Designing a minibinder against a bacterial lactoylglutathione lyase family enzyme

The target was a bacterial enzyme of the catechol 2,3-dioxygenase-like lactoylglutathione lyase family. The site spanned helices, strands and neighbouring loops, and the binder facing it was a helical protein of 75 residues.

Target sequence: MTGRPLRGINHVGVTVPDIEAATTFLIEGLGARVIYESFSPDQPPQGNPDLDRELNLAPGTQLVATRMIQVGTGPDIELFQLKADDQRPAARPSDFGLQHLAFYADDMDEAIRRFETAGGTMLSRPKPFLFPMEQGEGNLFCYGQTPWRMMIELITVGSPMAYEHETPLRRWHAHS

Starting binder: MSKETIEEVKEQLKELVVKFGKLTGDPNYAKNMTKAEMKFAIYLVKRKNSDNPEIKNMSKEDFDELLEFLEELKK

Every structure and outcome here was computed, so each is a plausible estimate and none is a measurement. A script chose the mutations, making each candidate from the best design so far, the incumbent.

The first candidate carried T34→A, and its predicted interface was far worse than the incumbent's. Binder T34, in the loop between the first two helices, had hydrogen-bonded to the backbone of target V34. With alanine, no reliable binding pose emerged. Alanine has no hydroxyl, so the lost bond probably helped to anchor the loop.

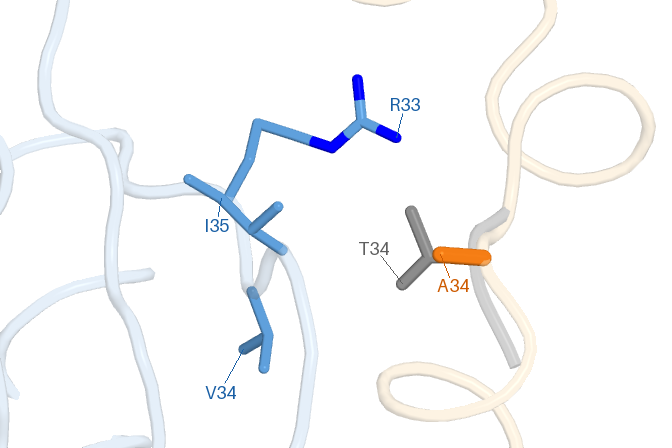
T34→A overlaid on the earlier pose near target R33, V34 and I35, with the old side chain gray, the new one orange and target residues blue. The close-ups each come from a single predicted structure, whose polar contacts are dashed; a bond that most other predictions lack is treated as absent in the text.

Y43→F brought a predicted loss in complex formation. In the binder's second helix, Y43 had rested against target E20, E37, P41 and D42 and hydrogen-bonded to E37 and S40. Phenylalanine kept only the contact with E20, and binder R47 lost its hold on target D18 and E20. This acidic patch seemed to need more than a bare ring.

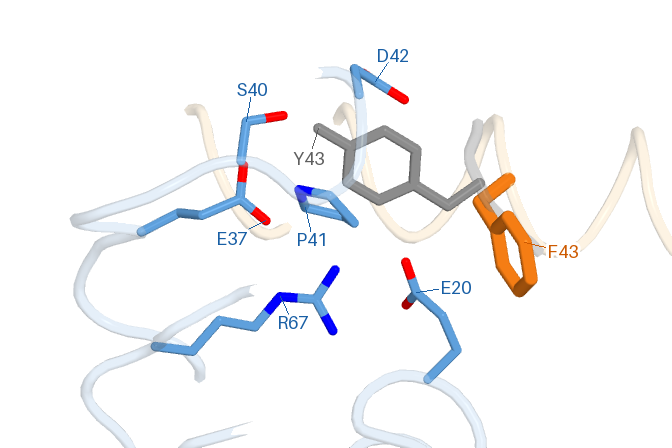
Y43→F beside target E20, E37, S40, P41 and D42.

The candidate with T34→K and Y43→F was predicted to perform far worse than the incumbent. It could not be placed on the target with confidence. The mutations removed the hydroxyls that had bonded to target V34, E37 and S40, though the lysine's own effect could not be separated out.

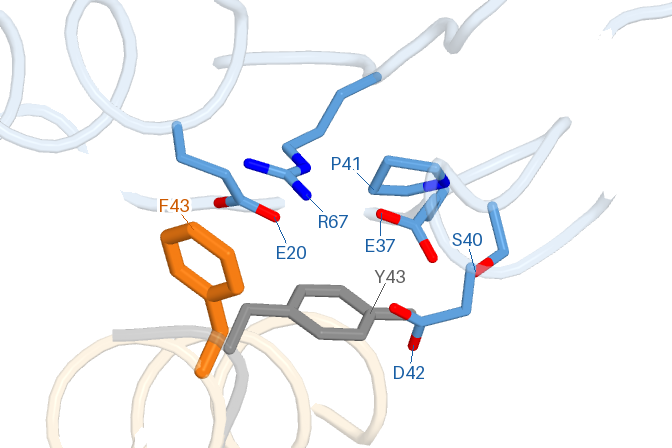
Y43→F with target E20, E37, S40 and R67.

There was reason to expect that M33→W with Y43→F would make binding much weaker. Binder M33, in the loop, had only grazed target R33, and the candidate had no dependable pose. It fared worse than Y43→F alone, suggesting that the bulky tryptophan added a problem, perhaps by disturbing the loop.

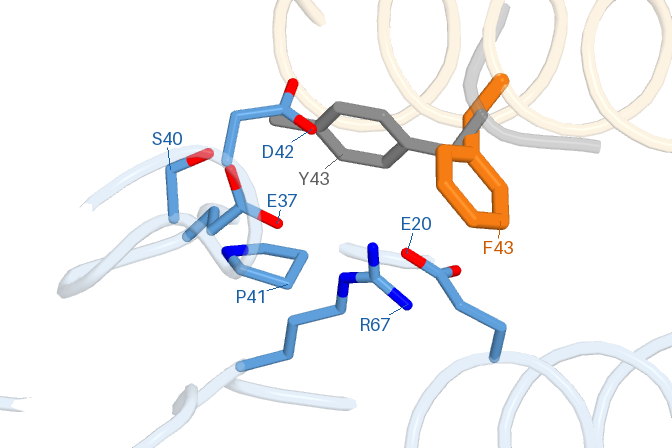
Y43→F near target E20, S40, P41 and D42.

The short version for E8→L with F40→H was better predicted binding. In the binder's second helix, F40 had lain against target E20, T23, T24 and I27. Histidine gave up I27 but kept the rest, and its ring nitrogens allowed hydrogen bonds to target E20 and T24. Binder Y43 slipped away from target D42. Position 8, in the binder's first helix, made no lasting contact before or after, so histidine was the likelier contributor, though it was not tested alone. Both mutations entered the new incumbent.

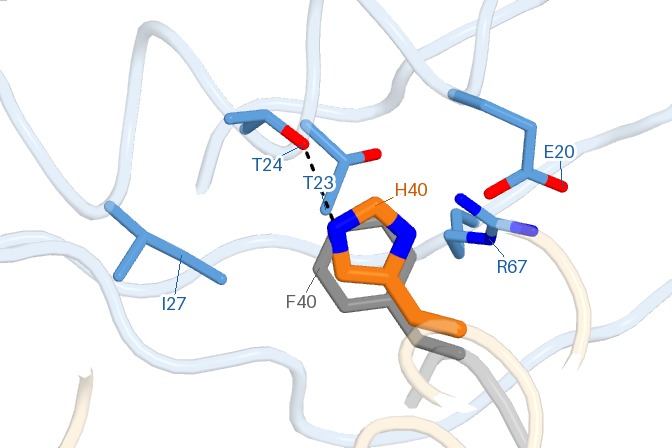
F40→H beside target E20, T23, T24 and I27.

With Y43→R, the modelled interface was better than the incumbent's. Arginine preserved the tyrosine's contacts with target E20 and P41 and its hydrogen bond to S40, and added salt bridges to E20, E37 and D42. A long, positive side chain apparently suited this cluster of acids well enough to outweigh the nearby positive charge of target R67. The mutation was carried forward.

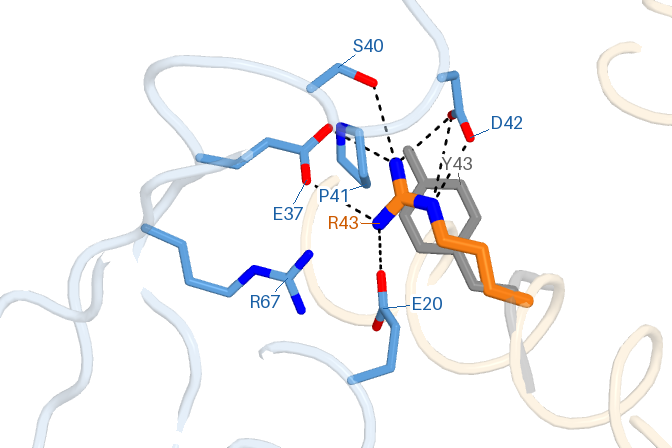
Y43→R among target E20, E37, S40, D42 and R67.

For A36→R with E37→M, the computed consequence was a large loss in binding. In the binder's second helix, A36 had nestled against target V34, Y36 and E37. Binder E37 had formed a salt bridge with target R33 and a hydrogen bond to the backbone of V34. No convincing complex remained. Arginine may have crowded a tight space, while methionine could supply neither of the glutamate's polar interactions.

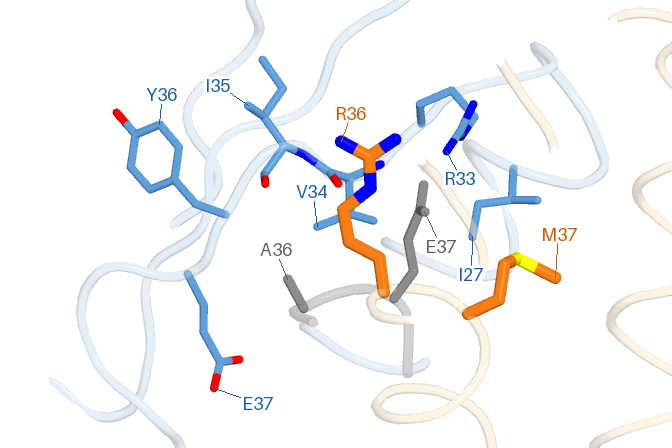
A36→R and E37→M overlaid on the earlier pose, with target R33, V34, Y36 and E37.

The form carrying T24→F and H40→K performed far worse than the incumbent in the prediction. Binder T24, in the first helix, had touched target R33, while binder H40 had bonded to target E20 and T24. The new pose was too uncertain to interpret. Extra bulk beside target R33, the loss of the histidine ring, or both could have been responsible.

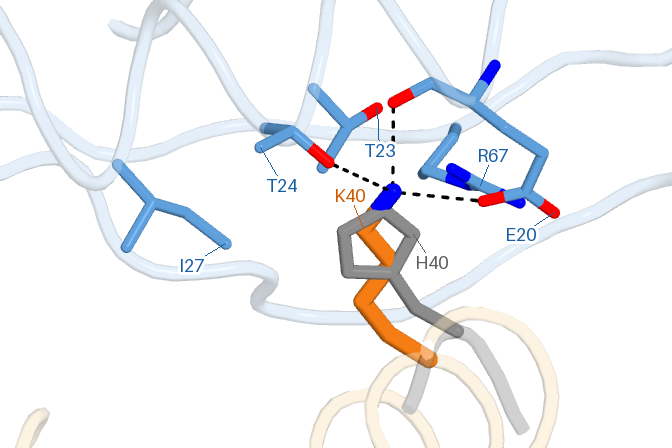
H40→K near target E20, T23, T24 and I27.

E37→D with H40→F was expected to weaken binding greatly, and the candidate found no settled position on the target. Aspartate keeps the charge of glutamate but is one carbon shorter, so it may have failed to reach both target R33 and the V34 backbone. Phenylalanine, meanwhile, could not reproduce the histidine's hydrogen bonds.

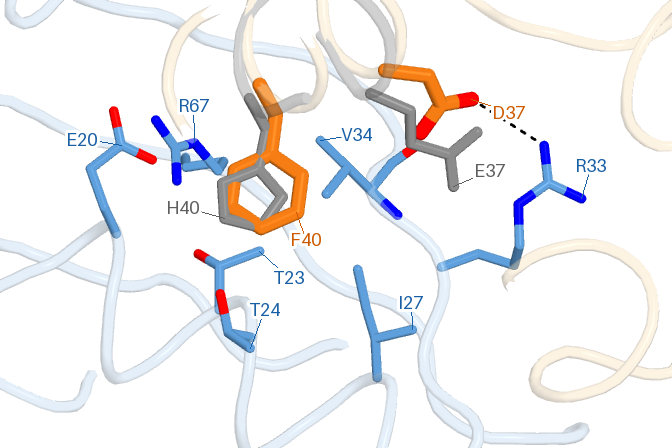
H40→F and E37→D with target E20, T24, R33 and V34.

In short, N32→R with A36→Q gave much worse predicted binding. The backbone of binder N32, in the loop, had hydrogen-bonded to target R33, and binder A36 had sat against the same strand. No trustworthy pose was found. This was another larger residue at position 36, consistent with limited room there, although the loop mutation could also have mattered.

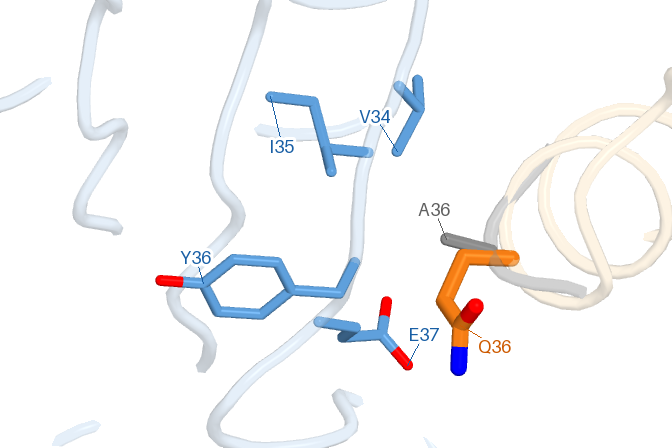
A36→Q beside target V34, I35, Y36 and E37.

The interface predicted for H40→F with P53→E was worse than the incumbent's. Phenylalanine regained contact with target I27 but lost the hydrogen bonds to target E20 and T24. Binder E37 gained packing against target R33, and binder K39 lost a salt bridge to target E37. Position 53, in the binder's third helix, had no consistent contact in either form, so the result again pointed toward a polar ring at position 40.

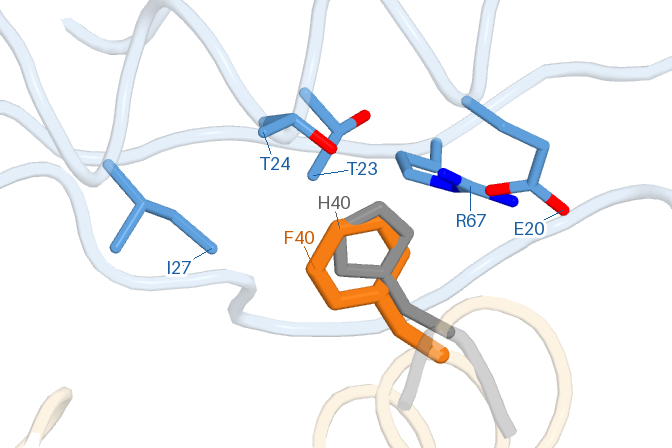
H40→F facing target E20, T23, T24 and I27.

D26→I with K39→G produced a modelled loss in complex formation. In the binder's loop, isoleucine still touched target R33 but could not keep the aspartate's salt bridge. In the second helix, glycine removed the bridge to target E37 and may also have loosened the helix. Binder K19, F20 and T24 lost their respective contacts with target E28, I27 and R33, suggesting that the effect spread to the first helix.

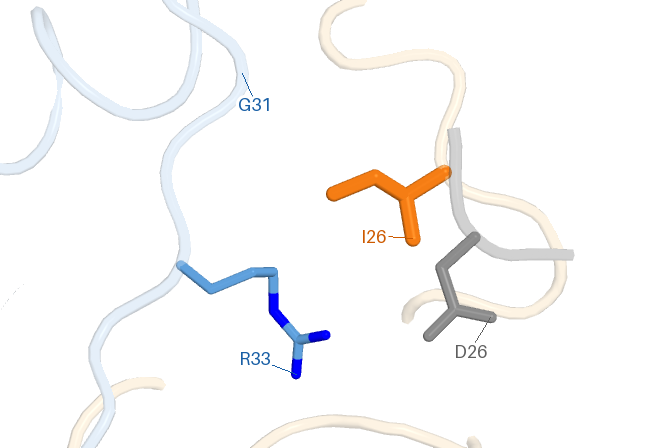
D26→I near target G31 and R33.

The T34→R and H40→R candidate was computed to perform far below the incumbent, and its placement on the target was unresolved. The threonine that bonded to target V34 and the histidine that bonded to target E20 and T24 were both gone. Every replacement of binder T34 had come with this kind of result, so the arginine at position 40 could not be judged separately.

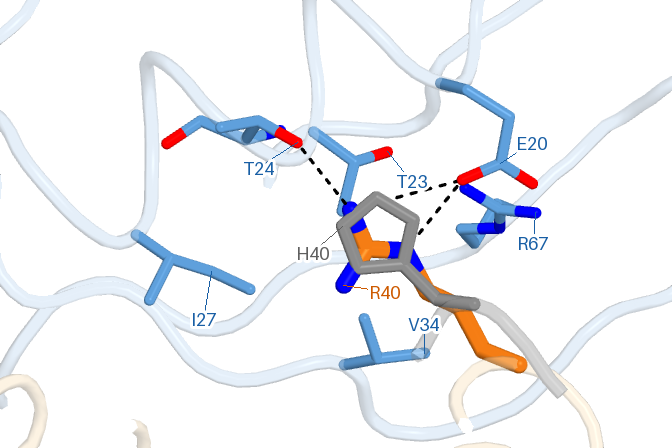
H40→R with target E20, T23, T24, I27 and R67.

There were grounds to expect much weaker binding from L23→Y with E37→T. In the binder's first helix, tyrosine kept the leucine's contact with target E28 and backbone hydrogen bond to R114, but traded packing against R114 for I27. Threonine at binder position 37 still bonded to the backbone of target V34, yet lost the packing there and the salt bridge to R33. Binder T24 and N32 also let go of target R33, and binder K19 of target E28. The weakened grip on R33 was a plausible cause.

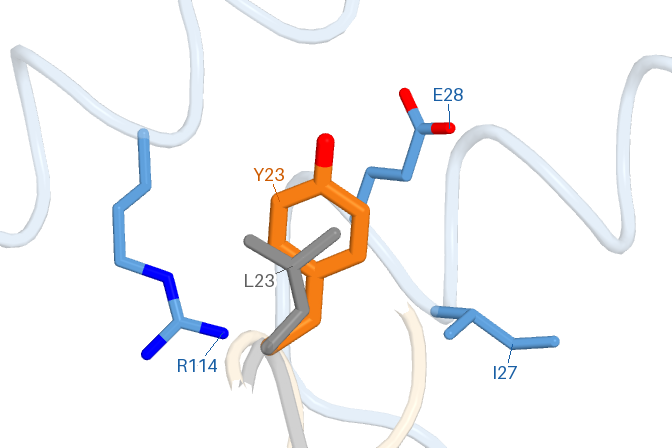
L23→Y beside target I27, E28 and R114.

The upshot of L23→S with E61→K was better predicted binding. Serine kept the backbone hydrogen bond to target R114 and lay against I27, where leucine had leaned on E28 and R114. Binder F20 gained contact with target E28, perhaps because its smaller neighbour left room. Position 61, in the binder's fourth helix, had no stable contact either way, and the contacts did not settle which mutation helped. Both were kept.

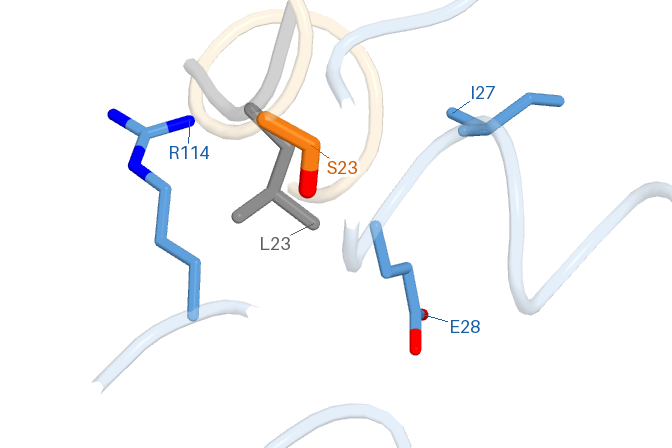
L23→S beside target I27, E28 and R114.

The best design overall combined E8→L, L23→S, F40→H, Y43→R and E61→K. It was predicted to bind far better than the starting binder, with a confidently modelled interface.

Final binder: MSKETIELVKEQLKELVVKFGKSTGDPNYAKNMTKAEMKHAIRLVKRKNSDNPEIKNMSKKDFDELLEFLEELKK

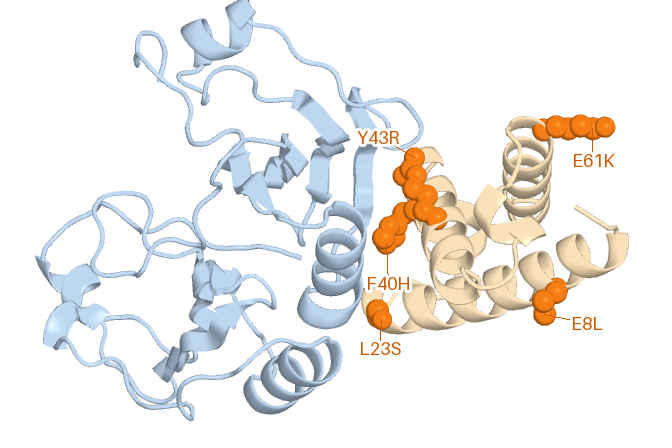
The final complex, with the target pale blue, the binder pale orange and side chains that differ from the start as orange spheres.

Taken together, the predictions favored a binder that held the target's strand at R33 and V34. Binder T34 and E37 hydrogen-bonded to the V34 backbone, D26 and E37 paired with the charge of R33, and binder T24, Y29 and N32 surrounded that arginine. A small alanine at binder position 36 fitted alongside. On the acidic side of the site, the predictions favored arginine at binder position 43 and probably histidine at 40, supported by salt bridges from K39 and R47. In the binder's first helix, K19, F20 and a small serine at 23 covered target I27, E28 and R114.

The clearest mutations to avoid, each tested alone, were those that stripped the hydroxyl from binder position 34 or left a nonpolar ring at 43. Paired mutations gave more tentative warnings against extra bulk at binder positions 23, 24, 33 and 36, long positive side chains at 32, 34 and 40, shortening or neutralizing E37, and removing the charges of D26 and K39.